Side-chain changes in a minibinder against a fatty acid synthase-like protein

The target is a fatty acid synthase-like protein from Wasmannia auropunctata, possibly a single domain of it.

Target sequence: LDNHILAYRRYYCHKDKSYIILGGLGGFGLELTDWLIFRGARNVVLISRTGIKNGYQRMKVQLWKSYGVNVLIIKDIDVANIQDCEYLLRTAEKEGPVDAIFNLGVVLKDSVLKNQTAETFAESF

Starting minibinder sequence: PPLLTERESFRVIVEAYMEAMALISDFKDHRSISKEELIEEVRRVFSEYLRLFNFSPSFRKALKAFEESLVELVRNIN

Structure prediction before any mutation:
């Protein structure tokens, strides 16, 4: 709790901006989304290959929606495809300017490249 | 300390990741330390979480992957 208080004080989300989470319905994705919402995020875009597939995912999404959070789930985005990336950004911008993109895909295999892309992309917008 | 559950491990690793992201965000705004010093601070954050919590071998590997991804992000800051 004590170590987490420091992180809480240094990072705040904006209710009028959008936060994109690639792999947002995975185990890390659900926890990151919960963390962002606790820090003030109210527009979250979760990218998932399959969509909601289990009761825990459904419960978390329903809970966030009950708090008034705008939760958008987009399936089958290919981050190597520029048209998919343009679609994702246009869609997220309808909810508010994109503040951050979190790429939680295959962390062990290409985490460095995906994180660079997310950070660079968020800074462009 | 007792072994973290799967859900606890996801949560704790996200907290470490976001603590390190906050350090990086502060660096971008203020540039009060060198990139090398920031990398050391990022590594220290992950080392402290590894010391404080009992992760399974697979989650220890994930924690290291998130650490290395953030170190590379710092190296690429303009």
């Amino acid at each position: 709790l004590d170590n987490h208080i420091l992180a809480y004080r240094r990072y705040y989300c904006h209710k009028d901006k959008s936060y994109i989470i690639l792999g947002g319905l995975g185990g890390f994705g659900l926890e990151l989304t919960d963390w962002l919402i606790f820090r003030g995020a109210r527009n979250v875009v979760l990218i998932s290959r399959t969509g909601i597939k289990n009761g825990y995912q459904r419960m978390k999404v329903q809970l966030w929606k009950s708090y008034g959070v705008n939760v958008l789930i987009i399936k089958d985005i290919d981050v190597a495809n520029i048209q998919d990336c343009e679609y994702l950004l246009r869609t997220a911008e309808k909810e508010g300017p994109v503040d951050a993109i979190f790429n939680l895909g295959v962390v062990l295999k290409d985490s460095v490249l995906k994180n660079q892309t997310a950070e660079t992309f968020a800074e462009s917008f | 300390p007792p072994l973290l559950t799967e859900r606890e491990s996801f949560r704790v690793i996200v907290e470490a990741y976001m603590e390190a992201m906050a350090l990086i965000s502060d660096f971008k705004d203020h540039r009060s330390i060198s990139k090398e010093e920031l990398i050391e601070e990022v590594r220290r954050v992950f080392s402290e979480y590894l010391r404080l919590f009992n992760f399974s071998p697979s989650f220890r590997k994930a924690l290291k992957a998130f650490e290395e991804s953030l170190v590379e992000l710092v190296r690429n800051i303009n």

All structures and binding outcomes described here are computed predictions, and none comes from an experiment.

The first candidate makes the change F66Y in the binder's third helix, where F66 rests against target F28, L104 and V107. The predicted effect is a decrease in binding, so the starting design remains the reference, the best design so far and the basis of the next candidate. Y66 touches target F28 and V106 in a shifted pose, and target F28 trades binder F59 for binder Y17. The added hydroxyl is probably ill suited to these nonpolar surroundings.

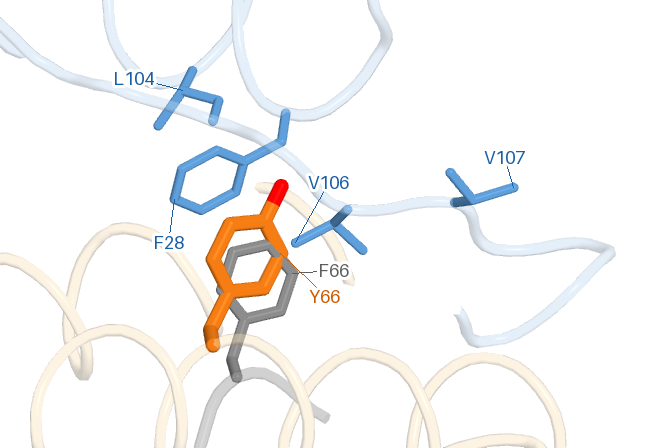
F66Y is shown with the old side chain in gray, the new one in orange, and target F28, L104, V106 and V107 in blue. Throughout, dashed lines are the polar contacts of just the one model drawn; the text goes by what most predictions agree on, which may be fewer bonds.

S25R/D26E alters two residues of the binder's first helix, neither in steady contact with the target. The computed effect on binding is favorable, and both changes enter the reference. R25 lies against target Y11, hydrogen-bonds to it and forms a salt bridge with target D99, while the binder shifts and its A22 also reaches that tyrosine. E26 finds no lasting partner, so the long, charged arginine is the likelier contributor, although neither change is tested alone.

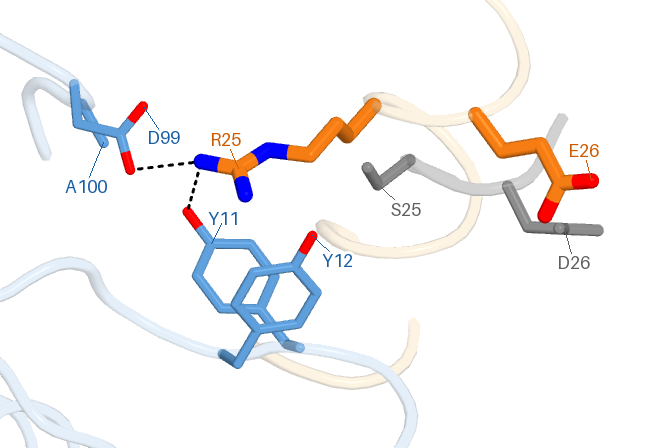
S25R/D26E with target Y11, Y12, D99 and A100.

M21H replaces a first-helix methionine that only grazes target Y11 and F102. The variant's predicted affinity increases, and H21 is carried forward. The pose adjusts, and the histidine packs against both target rings. A flat, compact side chain may fit these aromatic neighbors better than a flexible one.

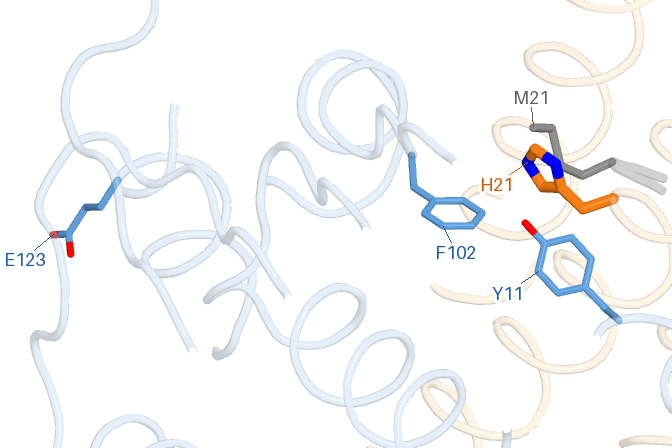
M21H with target Y11, F102 and E123.

F10H/M18F changes two first-helix positions: F10 touches target G27, F28 and E31, and M18 sits among target Y11, L32, W35 and F102. With this pair, the modelled association deteriorates sharply, and the reference stands. In a shifted pose, H10 loses target E31, and F18 loses target L32 and F102. A rigid ring may be unable to follow a hollow that methionine bends to fill, but the two effects cannot be separated.

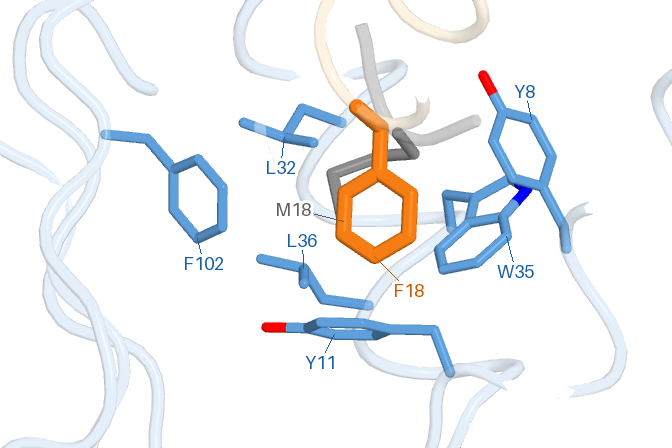
M18F with target Y11, L32, W35 and F102.

F59H concerns a third-helix phenylalanine that leans on target F28. Its binding is predicted to be weaker than that of the reference, and it is set aside. H59 makes no steady contact, and binder A62 also parts from target F28. The smaller, more polar ring seems unable to sustain this hydrophobic cluster.

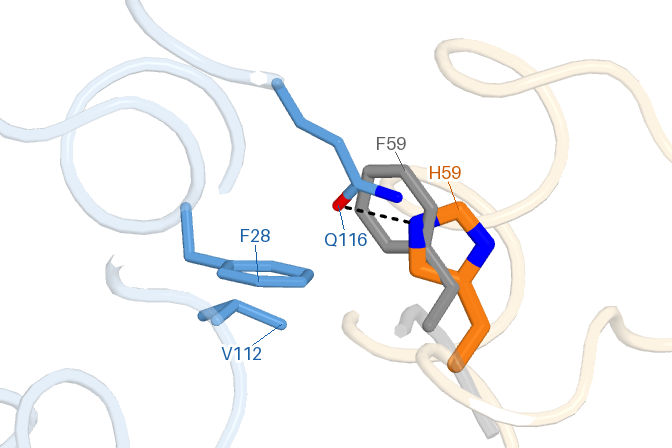
F59H with target F28, V112 and Q116.

F59I puts an aliphatic side chain in place of the same ring beside target F28. The predicted result is a decrease in binding, and F59 stays. I59 has no stable hold on the target, binder A62 loses target F28, and binder F66 loses target L104. Hydrophobicity alone appears insufficient here, and the reach and shape of phenylalanine probably matter too.

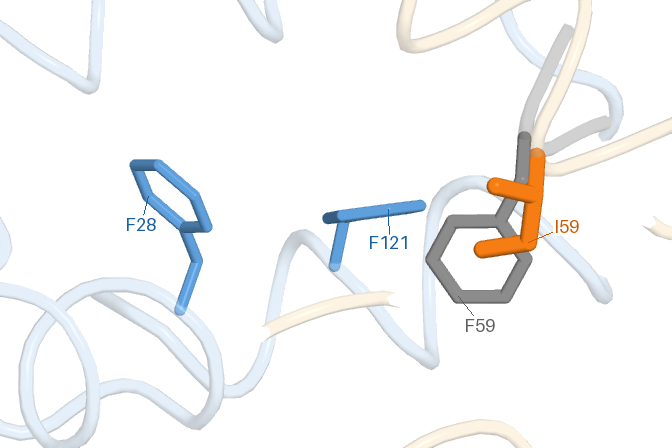
F59I with target F28 and F121.

F10N exchanges the binder ring that covers target G27, F28 and E31 for a small amide. The computed effect on binding is neutral, and the reference is unchanged. N10 still touches target F28 and E31, although the pose moves, separating binder A65 from target V107 and binder F66 from target L104. Despite its contacts, the ring at binder position 10 seems dispensable.

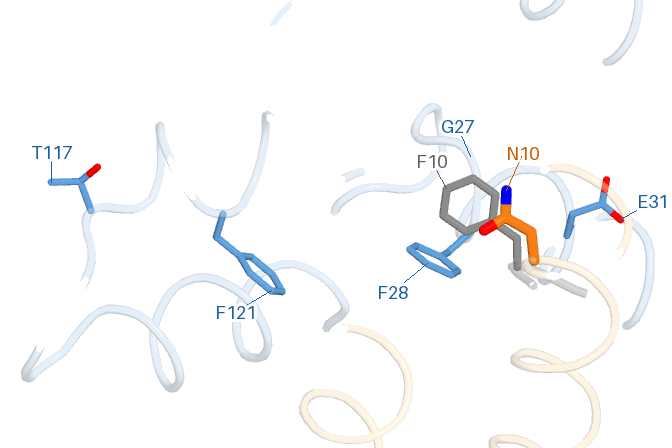
F10N with target G27, F28 and E31.

A62V enlarges a third-helix alanine that abuts target F28. Predicted affinity falls steeply, and the alanine is retained. V62 keeps target F28 and adds target V112, while binder A65 loses target V107. A beta-branched side chain, one that forks next to the backbone, may crowd this spot or sit poorly in the helix. An added contact is thus no guarantee of improvement.

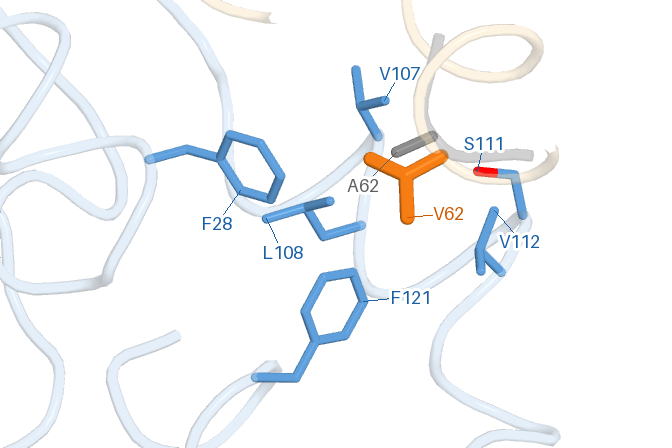
A62V with target F28, V107 and V112.

I13W/Y17V redistributes bulk along the first helix, where I13 touches target F28 and Y17 touches target F102 and L104. The modelled association becomes much poorer, and neither change is kept. The candidate cannot be placed on the target with confidence, so there are no new contacts to interpret. Crowding by tryptophan and a gap left by valine are both plausible causes.

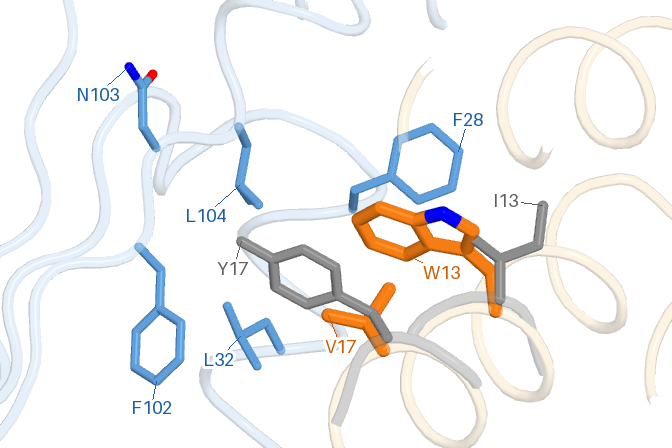
I13W/Y17V, laid onto the earlier design's pose, with target F28, L32, F102 and L104.

F66Y is now made in the reference carrying H21, R25 and E26, where F66 still meets target F28, L104 and V107. Binding is expected to be weaker than that of the reference, which keeps F66. Y66 touches target F28 and L104 in a shifted pose. Binder R7 gains a salt bridge to target E31 and binder Y17 reaches target F28, but binder F59 and A62 leave that ring and binder A65 leaves target V107. The gains apparently fail to offset the loosened third helix.

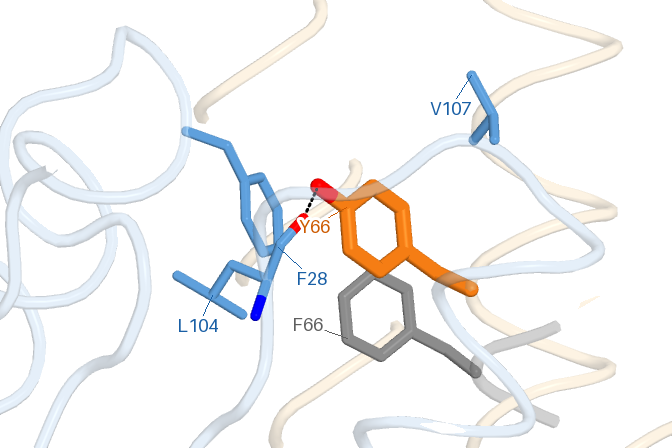
F66Y with target F28, L104 and V107.

H21F/A62T replaces the binder histidine against target Y11 and F102 and the binder alanine against target F28. The prediction is a large decrease in binding, and the pair is dropped. Both new residues keep those partners, while a shift gives binder R25 a hydrogen bond to the backbone of target D99 and takes binder Y17 off target L104. These contacts hardly explain so large a loss. Threonine branches as valine does, which casts suspicion on A62T without clearing H21F.

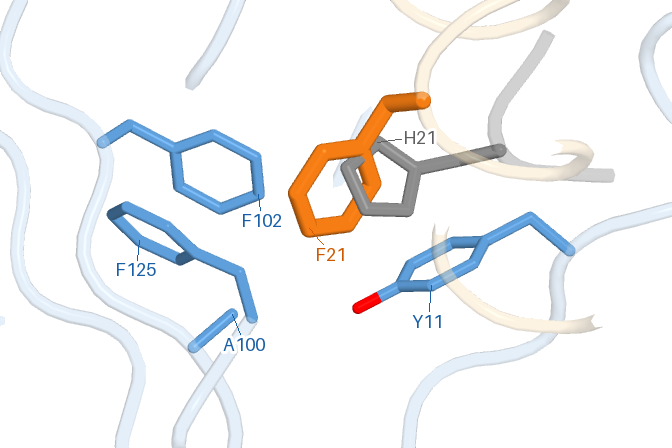
H21F with target Y11, A100, F102 and F125.

R25M removes the arginine that packs against target Y11, hydrogen-bonds to it and to the backbone of target Y12, and pairs with target D99. The computed effect on binding is unfavorable, so R25 remains. M25 preserves only the packing on target Y11. As the pose moves, binder E26 forms a salt bridge with target R10 and binder S69 meets target V107, but binder Y17 loses target L104 and binder H21 loses target F102. Arginine's value seems to lie in its charged, hydrogen-bonding tip, which methionine lacks.

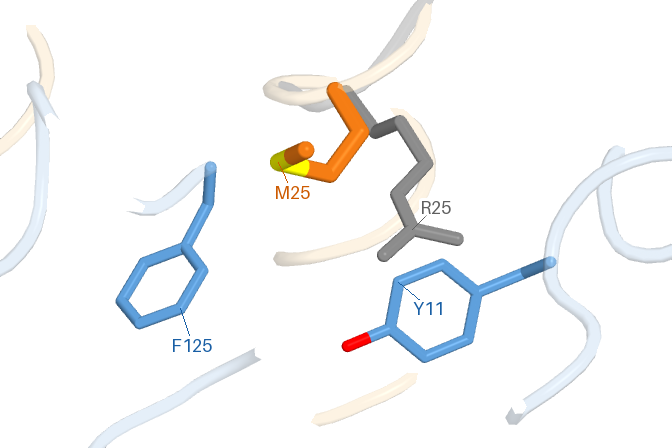
R25M, with the old binder laid onto the new pose, beside target Y11 and F125.

A62I substitutes isoleucine for the binder alanine next to target F28. Predicted affinity decreases, and the reference stands. I62 touches target F28 and S111, and binder A65 again loses target V107. Isoleucine costs less than the smaller valine, so volume cannot be the whole explanation, and their shared branching may be part of it.

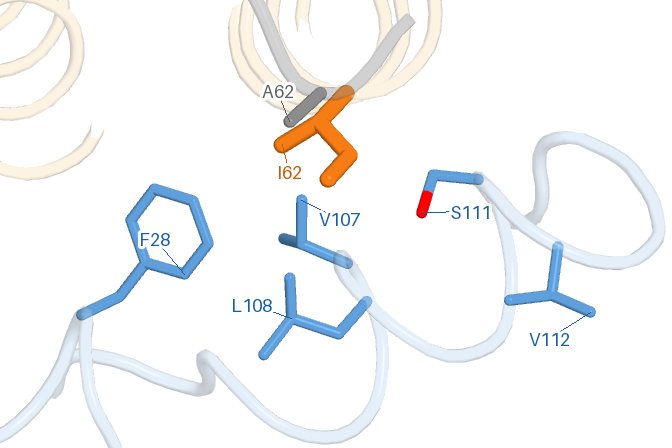
A62I with target F28, V107 and S111.

E48T/F59W changes a second-helix glutamate with no steady target contact, together with the third-helix ring that leans on target F28. The modelled association deteriorates greatly, and both changes are discarded. T48 remains uninvolved, while W59 settles on target L113 instead. In the altered pose, binder F66 trades target L104 for L113, binder Y17 gains target F28, and binder A62 and A65 lose target F28 and V107, respectively. The bulky indole probably displaces the third helix, although E48T may contribute.

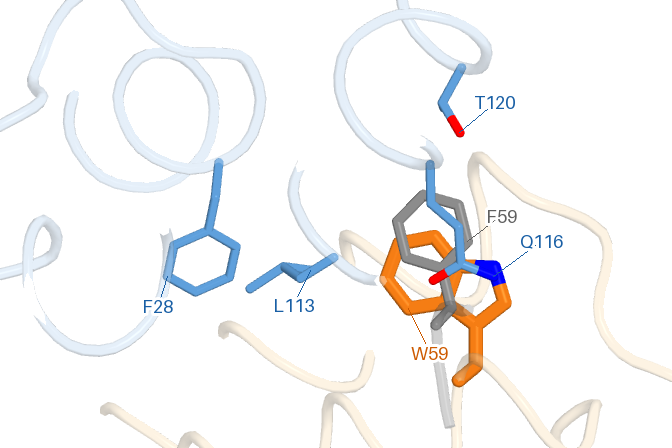
F59W with target F28, L113, Q116 and T120.

F10K places a lysine where the binder's phenylalanine meets target G27, F28 and E31. Its binding is predicted to be stronger than that of the reference, and it becomes the new reference. K10 lies along target G27 and F28 in a shifted pose, and binder A65 loses target V107. Lysine may offer enough hydrocarbon for packing while bringing positive charge near acidic target E31. No salt bridge from K10 appears, however, so the contacts leave the gain unexplained.

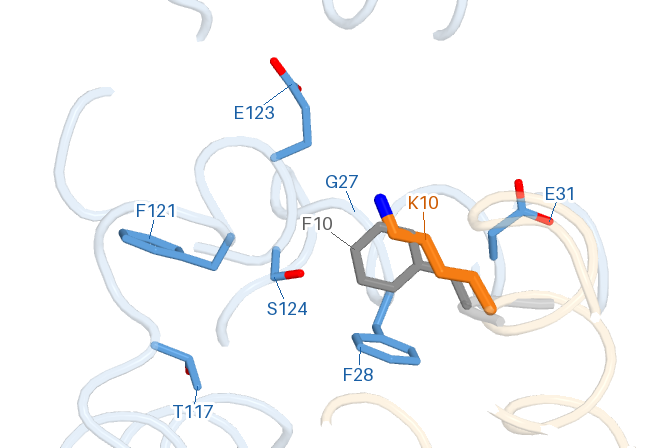
F10K with target G27, F28, E31 and E123.

E19S shortens a first-helix glutamate that touches target I5. Essentially no change in binding is predicted, and the reference keeps E19. S19 has no steady partner on the target, which suggests that the original contact contributes little.

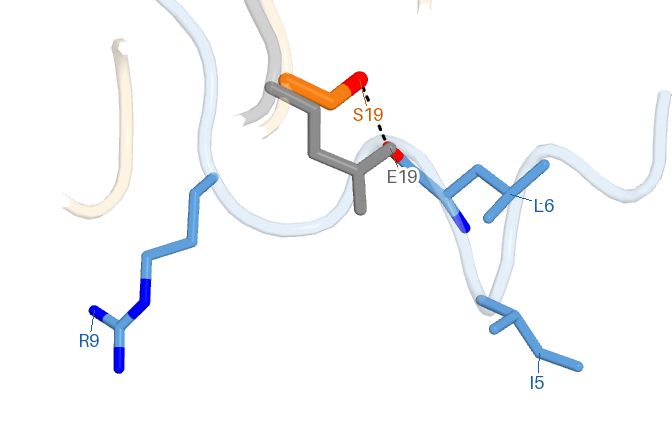
E19S with target I5, L6 and R9.

I13V trims one carbon from a binder side chain resting on target F28. The computed effect on binding is neutral, and the change is not adopted. V13 still reaches target F28, and binder F66 and S69 pick up target V106. Either branched aliphatic residue seems adequate here.

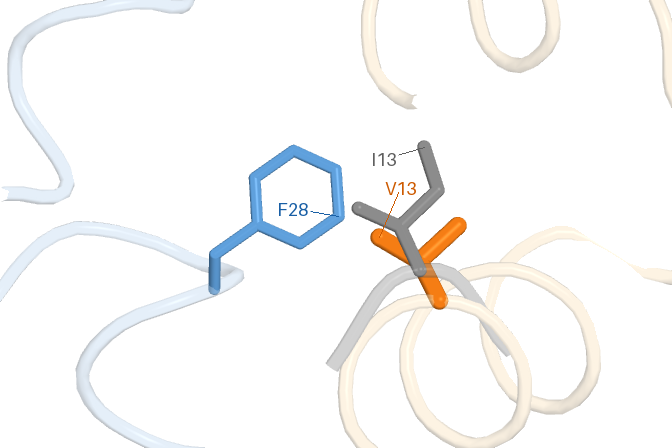
I13V with target F28.

F66Y is next made in the reference carrying K10, with F66 against target F28, L104 and V107. Predicted affinity drops markedly, and F66 is retained. The pose shifts, Y66 holds only target L104, and binder H21 loses target Y11. The hydroxyl is disfavored in all three backgrounds, perhaps because the binder must reposition to avoid burying an unpaired polar group.

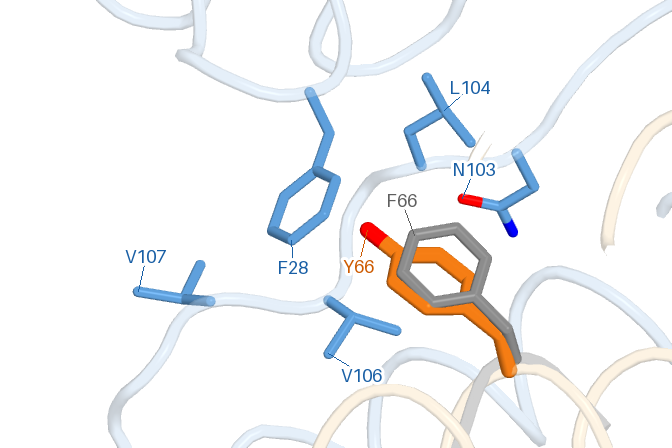
F66Y with target F28, L104, V106 and V107.

R7K/Y17K introduces two lysines into the first helix. Binder R7 packs against and forms a salt bridge with target E31, close to the like charge of target K60, and binder Y17 lies on target F102 and L104. The modelled association worsens severely, and the reference stands. No reliable pose emerges, so the cause is uncertain. A charge facing hydrophobic target F102 and L104 is a likely liability, but R7K is not tested alone.

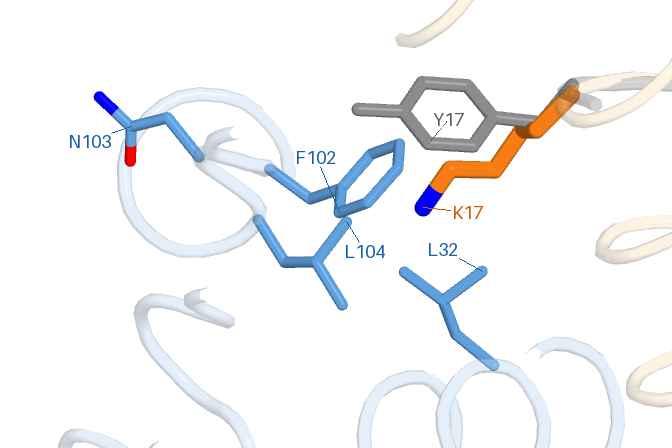
Y17K, laid onto the earlier design's pose, with target L32, F102, N103 and L104.

The best design overall carries F10K/M21H/S25R/D26E. It is predicted to bind far better than the starting design, and its interface is modelled with confidence.

Final sequence: PPLLTERESKRVIVEAYMEAHALIREFKDHRSISKEELIEEVRRVFSEYLRLFNFSPSFRKALKAFEESLVELVRNIN

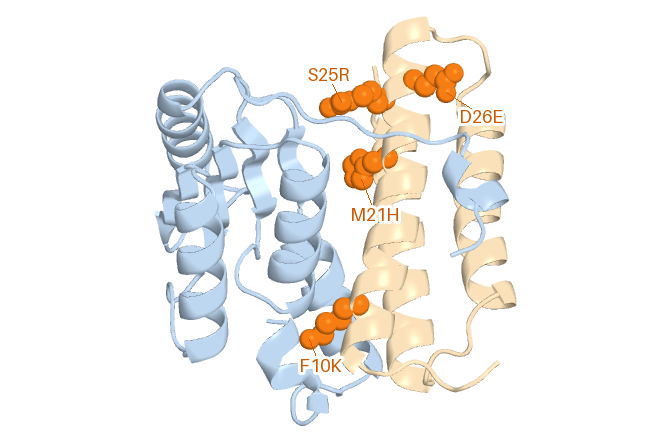
The whole final complex, with the target in pale blue, the binder in pale orange and the side chains that differ from the start as orange spheres.

The predictions favor a binder that covers the target's hydrophobic surface with closely fitted side chains. Around target F28, this means phenylalanine at binder positions 59 and 66, alanine at 62, and isoleucine or valine at 13. Binder V14, Y17 and M18 together cover target L32, W35, F102 and L104 and seem best preserved, although position 14 is never varied and the other two change only in pairs.

Polar residues are favored on either side of this core. Binder position 21 suits histidine against target Y11 and F102, and position 25 suits arginine, which reaches target Y11, Y12 and D99. At the other end, binder R7 and R11 pair with target E31, and binder position 10 does better with lysine than with phenylalanine. Binder position 19 tolerates serine.

The predictions argue against a hydroxyl at binder position 66, beta-branched residues at 62, histidine or isoleucine at 59, and loss of the charged tip at 25. Tryptophan at binder position 13 or 59, phenylalanine at 18 or 21, and removal of the ring at 17 also warrant caution, though that evidence comes only from paired changes.